The target is a bacterial four helix bundle protein.

Here is its sequence: MAGKVAQLKDLEVYQLSTKLGEDVWNVVIHMDDFARSTLGKQWIRSADSVAANISEGFGRYFYKEHRLFLFYARGSLSETETWLQKSFKRGYISQELFNRLSKDIRNLRIKLNNYIHSIGKQTKIYLKEPDDNQMTTG

And here is the minibinder we start from: MSEKEKRIRAKANKYLRLRGKEGTELGKRIVEFIVAAMAPDDEEEEDEEEIVKSFVERMLANQ

Structure prediction before any mutation:
């Protein structure tokens, strides 16, 4: 962990989630006033929360705190997908944009899941020497 | 629906019920958020109930 991703800016899930937030922002600012003040507000909030929660977790020393924020990020990503689907169904975004953002969300979900697993794997490796810590399997 | 998802839903609804929010529109959104956050993979969390409780408390407090 320390030698490969020392800074938040270099973390792939942070980069991808930041781009997602920027992309959603750029879609919502061109919606009409009604959409911006209703579903647009919700969509921006959830999209920006993905990167914000990843950032919060990255600053935590303890594994369980880091994991908890990554769970919040994963929930926010699913919420972002819901608002994407609603925006498409309500006629606010094109089929092409819907397909692109759906693909980006799907890719980020995979990367985020992998990152969550990698954090747990590193913690279990470090805890193996003191066997009587929170050991079950794995 | 997986067994993990069933457990998480049951725990989330338990804590929402204690706060008088089970079945409300807000409560339903909170349950779906928690399921999406915790249930997408097969991994078992040793502190599952503690995590679900904290999600419910945080999300209700942010209203």
């Amino acid at each position: 962990m320390a030698g490969k991703v020392a800074q938040l800016k270099d973390l792939e899930v942070y980069q991808l989630s930041t781009k997602l937030g920027e992309d959603v922002w750029n879609v919502v600012i061109h919606m009409d006033d009604f959409a911006r003040s209703t579903l647009g507000k919700q969509w921006i909030r959830s999209a920006d929360s993905v990167a914000a929660n990843i950032s919060e977790g990255f600053g935590r020393y303890f594994y369980k705190e880091h994991r908890l924020f990554l769970f919040y990020a994963r929930g926010s990503l699913s919420e972002t997908e819901t608002w994407l689907q609603k925006s498409f169904k309500r006629g606010y975004i094109s089929q092409e944009l819907f397909n692109r953002l759906s693909k980006d969300i799907r890719n980020l979900r995979i990367k985020l899941n992998n990152y969550i697993h990698s954090i747990g794997k590193q913690t279990k490796i470090y805890l193996k020497e003191p066997d009587d810590n929170q050991m079950t399997t794995g | 629906m997986s067994e993990k998802e069933k457990r998480i839903r049951a725990k989330a609804n338990k804590y929402l019920r204690l706060r008088g929010k089970e079945g409300t529109e807000l409560g339903k959104r909170i349950v779906e958020f928690i399921v999406a956050a915790m249930a997408p993979d097969d991994e078992e969390e040793e502190d599952e109930e503690e995590i679900v409780k904290s999600f419910v408390e945080r999300m209700l407090a942010n209203q």

Every structure is predicted, and every verdict on binding is computed from those structures rather than measured.

We begin with S54Q. The binder's Ser54, on helix 3, only grazes the target's Leu68 and Tyr72. In the prediction, the S54Q variant looks like a better binder than the starting design, so it becomes the incumbent, the best design so far and the one we build on. Gln54 brushes the same two residues just as lightly, so the contacts don't explain the gain.

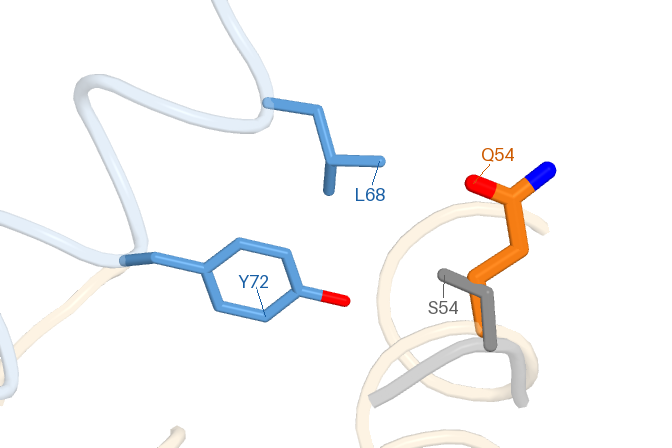
Here is S54Q, with the old side chain in gray, the new one in orange, and the target's Leu68 and Tyr72 in blue. In every panel, a dashed line is a polar contact in that particular model; a bond that most other predictions lack is treated as absent in the text.

Round two is A37Q. Ala37, on the binder's helix 2, rests against the target's Phe71 and makes a backbone hydrogen bond to its Arg74. Predicted binding deteriorates sharply versus the incumbent, and we keep alanine. The variant finds no reliable placement on the target, probably because glutamine needs more room than this spot offers.

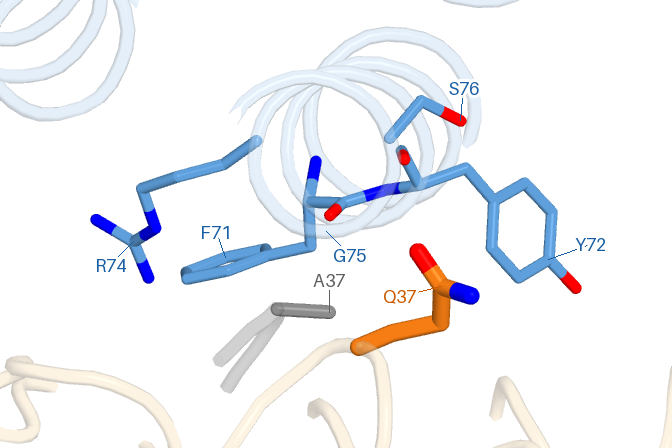
A37Q is shown with the target's Phe71, Tyr72, Arg74, Gly75 and Ser76.

Round three is F33Y, also on helix 2, where the binder's Phe33 lies across the target's Tyr72, Gly75 and Ser76. For this variant, binding is expected to weaken, so phenylalanine stays. Tyr33 still covers Gly75 and Ser76, and it hydrogen-bonds to Ser76 and the backbone of Tyr72. Meanwhile the binder's Phe55 loses the target's Leu68. Burying a hydroxyl means stripping away its water, and the new bonds may not repay that cost.

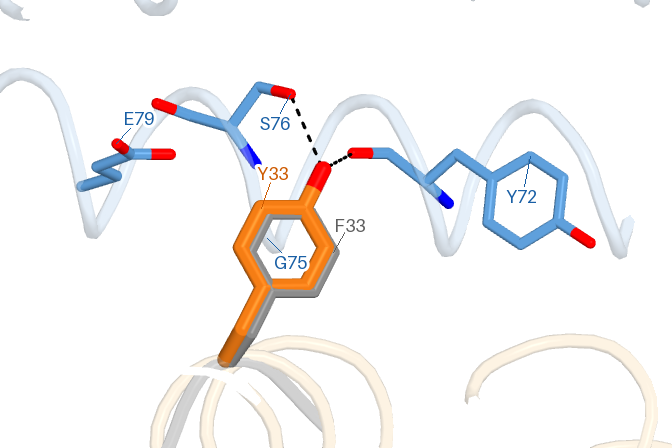
F33Y appears beside the target's Tyr72, Gly75, Ser76 and Glu79.

In round four, A37E puts an acid in place of the binder's alanine that touches the target's Phe71 and Arg74. The variant's computed affinity drops steeply, and the incumbent stands. No credible complex emerges, even though glutamate could in principle pair with Arg74. Since neutral glutamine fares similarly, size is a likelier cause than charge.

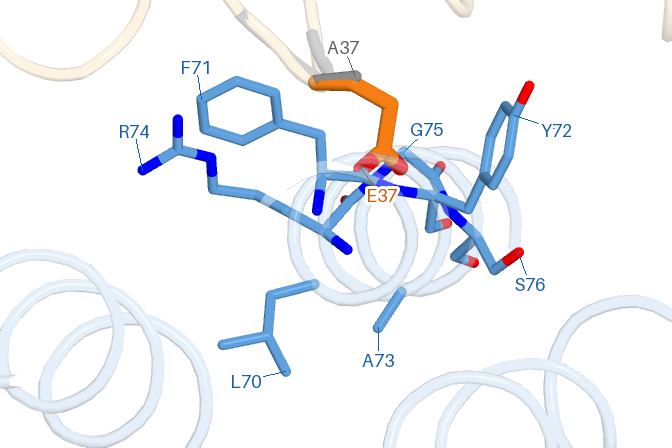
A37E is laid onto the earlier design's pose, beside target residues Leu70 through Ser76.

Round five combines D47G and F55M. Asp47, in the binder's loop, forms a salt bridge with the target's Arg67, and Phe55, on helix 3, contacts the target's Leu68, Phe71 and Tyr72. The prediction classes the pair as roughly affinity-neutral, so it isn't adopted. Gly47 has no lasting contact, Met55 keeps only Tyr72, and the binder's Met38 now reaches Phe71. From this round alone, we can't tell whether both mutations are harmless or their effects cancel.

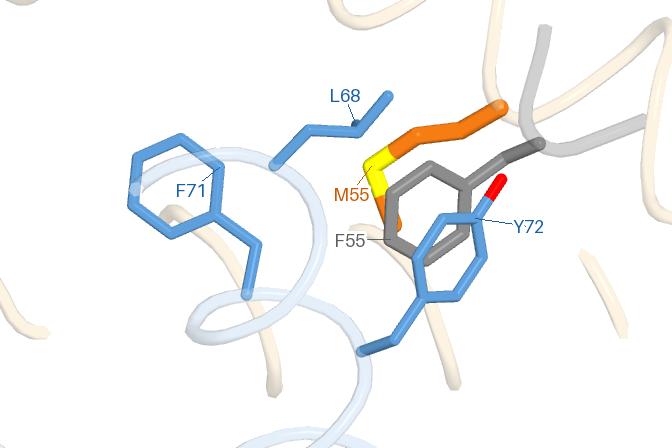
This view shows F55M with the target's Leu68, Phe71 and Tyr72.

Round six pairs D47R with R58K. The binder's Asp47 has that bridge to the target's Arg67, while Arg58, on helix 3, leans on the target's Tyr72. For modelled binding, the pair is detrimental, and we discard it. Lys58 still meets Tyr72, but Arg47 has no stable partner. The binder's Glu43 takes up Arg67, and its Ile51 loses the target's Phe71. Repulsion between Arg47 and Arg67 is a plausible cause, though the two mutations aren't separated here.

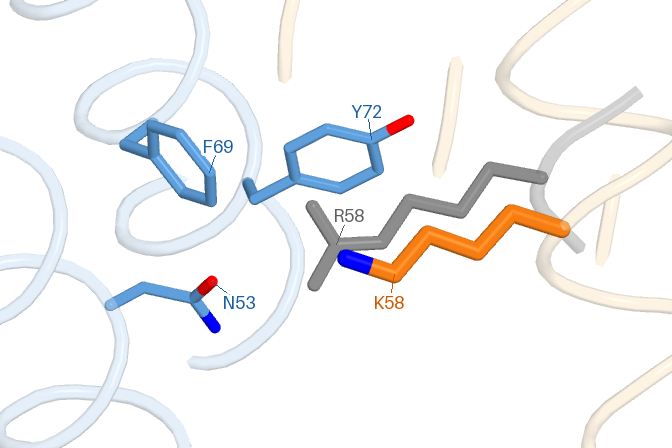
R58K is drawn with the target's Asn53, Phe69 and Tyr72.

Round seven takes F55M alone, replacing the binder's ring that sits against the target's Leu68, Phe71 and Tyr72. As modelled, this variant looks like a better binder than the incumbent, and it takes over. Met55 touches only Tyr72, but the binder's Met38 gains Phe71 and its Glu46 forms a salt bridge with the target's Lys64. A flexible side chain may let the surrounding residues settle more comfortably. We can also infer that in round five, D47G cancelled this benefit.

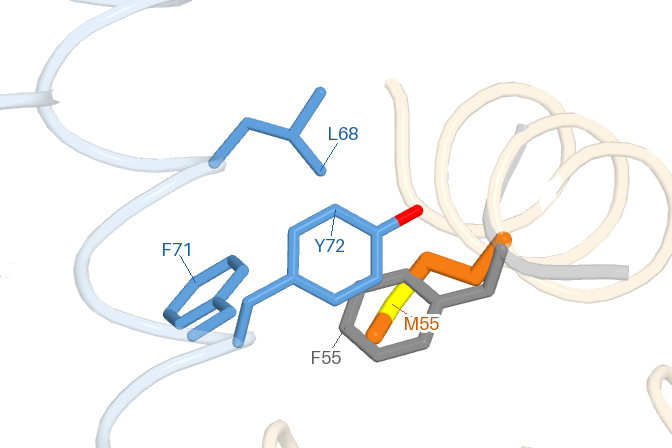
F55M sits alongside the target's Leu68, Phe71 and Tyr72.

Round eight brings M38D and D41V. The binder's Met38, on helix 2, touches the target's Phe71, while Asp41, in the loop, pairs with the target's Arg74 and rests on its His117. Computed binding falls far below the incumbent's, so neither mutation is kept. There is no trustworthy bound arrangement to inspect. Putting a charge beside an aromatic ring could be costly, as could removing a salt bridge, and we can't divide the blame.

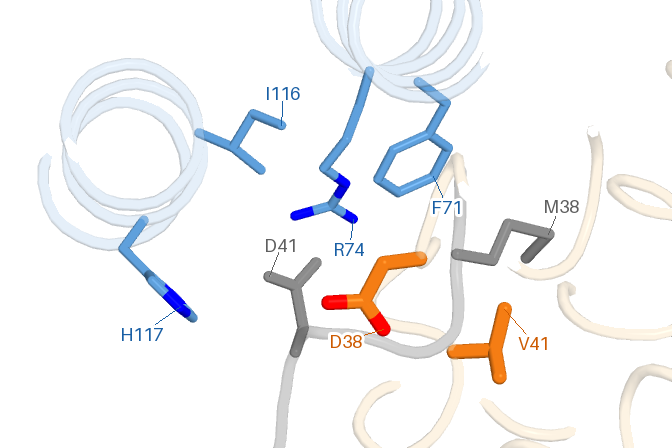
M38D and D41V are overlaid on the earlier design's pose, with the target's Phe71, Arg74, Ile116 and His117.

Round nine is A37H with R58W. The binder's Ala37 sits against the target's Phe71 and Arg74, and its Arg58 against the target's Tyr72. For this variant, binding is expected to deteriorate greatly, and we leave it behind. It has no convincing docked position. Tryptophan may contribute, but three different larger residues at position 37 have now accompanied the same result, which suggests crowding there.

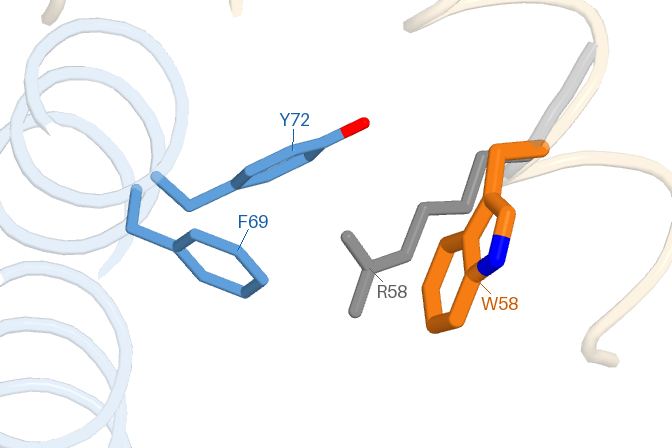
R58W is superimposed on the earlier design's pose, near the target's Phe69 and Tyr72.

Round ten is P40I, in the binder's loop, where Pro40 lies against the target's Arg74. The variant's predicted affinity is about maintained, so proline stays. Ile40 touches both Arg74 and the target's Arg109, and helix 3 picks up contacts with the target's Arg67, Phe69 and Tyr72. However, the binder's Met38 and Glu46 lose their partners, so gains and losses may simply balance.

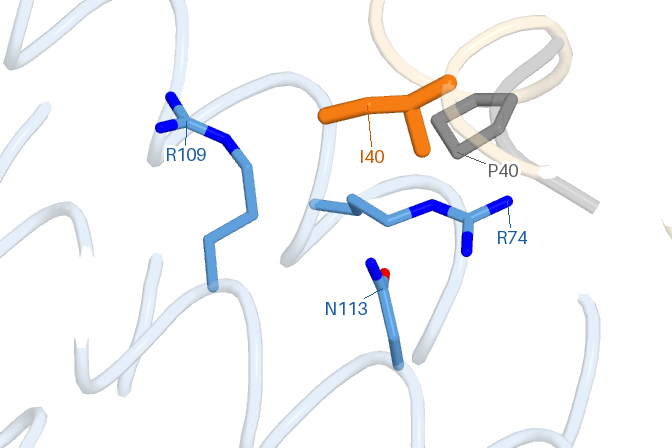
P40I is shown with the target's Arg74, Arg109 and Asn113.

Round eleven makes two mutations in the binder's loop, D41K and E45Y. Asp41 bridges to the target's Arg74 and touches its His117, while Glu45 bridges to the target's Arg67 and lies against both that residue and Phe71. The prediction classes the pair as affinity-enhancing, and we have a new incumbent.

The binder shifts on the target. Lys41 makes no persistent contact, Tyr45 lies on Arg67 and Phe71, and the binder's Glu43 inherits the bridge to Arg74. The binder's Ile51 gains Arg67 and its Met55 gains Phe71, while its Met38 and Glu46 let go of Phe71 and Lys64. An aromatic ring is a good neighbour for both arginine and phenylalanine, which may help, but neither mutation can take the credit alone.

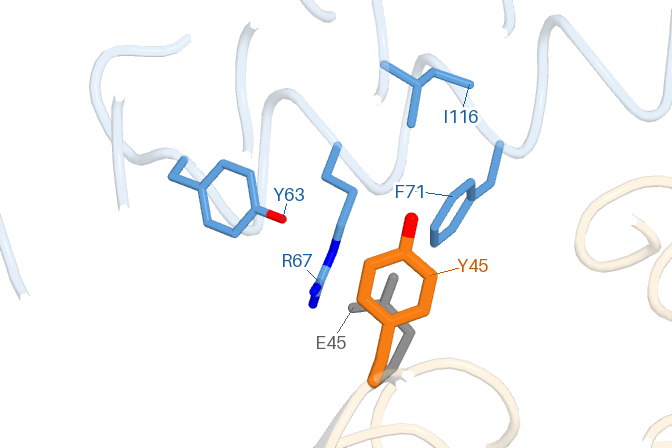
E45Y appears with the target's Tyr63, Arg67, Phe71 and Ile116.

Round twelve is E43A with M55I. The binder's Glu43, in the loop, now pairs with the target's Arg74 and hydrogen-bonds to its His117, and Met55 spans the target's Leu68, Phe71 and Tyr72. For predicted binding, the combination is detrimental, and the incumbent remains. The binder moves again, leaving Ala43 without a steady partner and Ile55 on Tyr72 alone. Its Arg58 gains a hydrogen bond to the target's Asn53, but its Phe33 and Met59 lose the target's Ser76 and Tyr72, respectively. The missing salt bridge, the stiffer branched side chain, or both could be responsible.

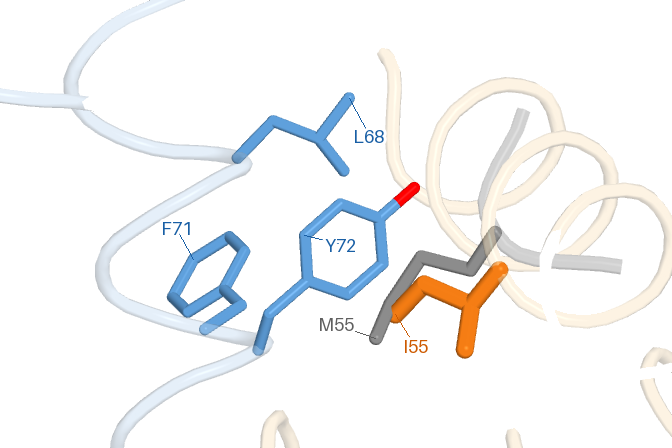
M55I is drawn against the target's Leu68, Phe71 and Tyr72.

Round thirteen is F33D. In the incumbent, Phe33 covers the target's Tyr72, Gly75, Ser76 and Glu79. In the prediction, the F33D variant looks like a worse binder, so we keep the ring. Asp33 hydrogen-bonds to the target's Ser78 but sits close to the like charge of Glu79. Elsewhere the binder gains polar contacts, including a bridge from its Arg29 to Glu79, while its Ala37, Ile51 and Met55 each lose some packing. Taken with F33Y, this suggests that the patch around Gly75 prefers a plain nonpolar ring.

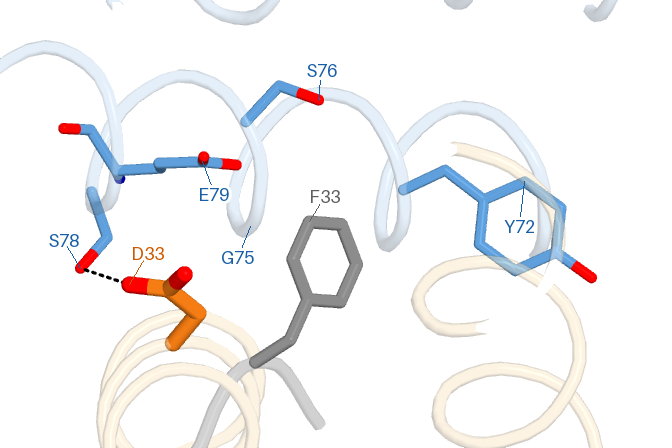
F33D is shown among the target's Tyr72, Gly75, Ser76, Ser78 and Glu79.

Round fourteen is Q54M, on the binder's helix 3, where Gln54 by now rests on the target's Leu68. Modelled binding holds about steady versus the incumbent, and glutamine stays. Met54 makes the same contact. The two side chains are similar in length, so reach may matter more than polarity here.

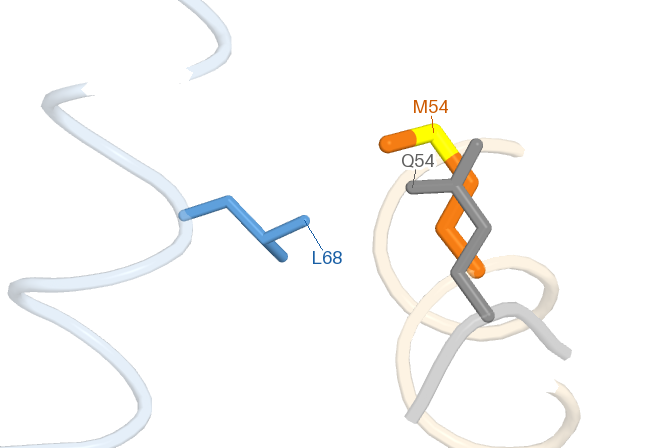
Q54M appears next to the target's Leu68.

Round fifteen is R58Q, at the binder's helix 3 arginine that leans on the target's Tyr72. For this variant, binding is expected to persist essentially unchanged, so we retain arginine. Gln58 also lies on Tyr72, which suggests that this contact doesn't depend on a positive charge.

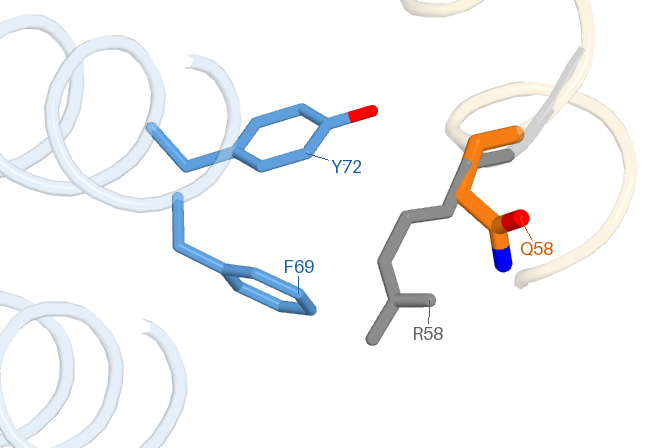
This view shows R58Q with the target's Phe69 and Tyr72.

Round sixteen is E43R. The binder's Glu43 holds the salt bridge to the target's Arg74 and the hydrogen bond to its His117. The variant's computed affinity decreases drastically, and the incumbent stands. No dependable complex is predicted. The likely reason is that the mutation replaces an attraction to Arg74 with a repulsion, a reading consistent with the setback in round twelve, when this acid was also removed.

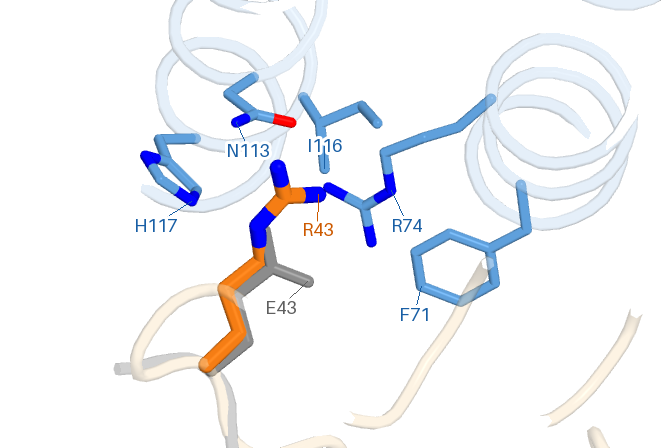
E43R is laid onto the earlier design's pose, with the target's Phe71, Arg74, Asn113, Ile116 and His117.

So the best design overall is the one from round eleven. It carries D41K, E45Y, S54Q and F55M, and it is predicted to bind far better than the starting design, with a confidently modelled interface.

Here is its sequence: MSEKEKRIRAKANKYLRLRGKEGTELGKRIVEFIVAAMAPKDEEYEDEEEIVKQMVERMLANQ

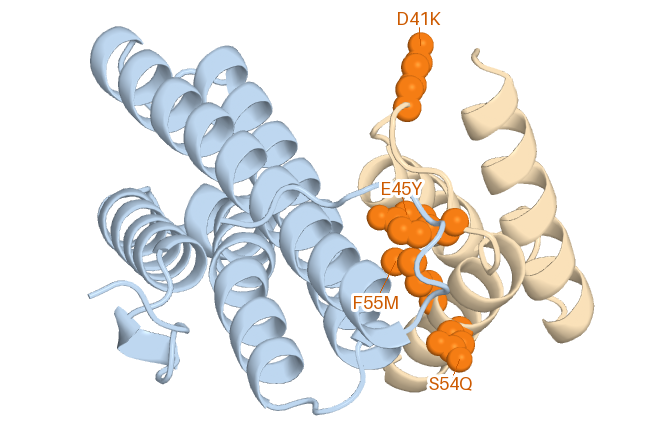
The whole final complex has the target in pale blue and the binder in pale orange, with orange spheres for the side chains that differ from the start.

What, then, does this target want? The predictions favor mostly nonpolar cover for its Leu68, Phe71, Tyr72 and Gly75. On the binder's helix 2, that means phenylalanine at 33 and a small residue, alanine, at 37. On helix 3, it means flexible methionine at 55, supported by Ile51 and Met59. Around that core, they favor acids in the binder's loop, with Glu43 facing the target's Arg74 and His117, and Asp47 facing its Lys64 and Arg67. Tyrosine at binder position 45 is favored too, though we have seen it only together with lysine at 41.

Binder positions 40, 54 and 58 look more forgiving, accepting isoleucine, methionine and glutamine, respectively. The predictions argue against bulk at 37, polar groups at 33 and a positive charge at 43, and probably against giving up the acid at 47. Extra hydrogen bonds alone are a poor guide, since both replacements at 33 make new ones and both are predicted to bind more weakly.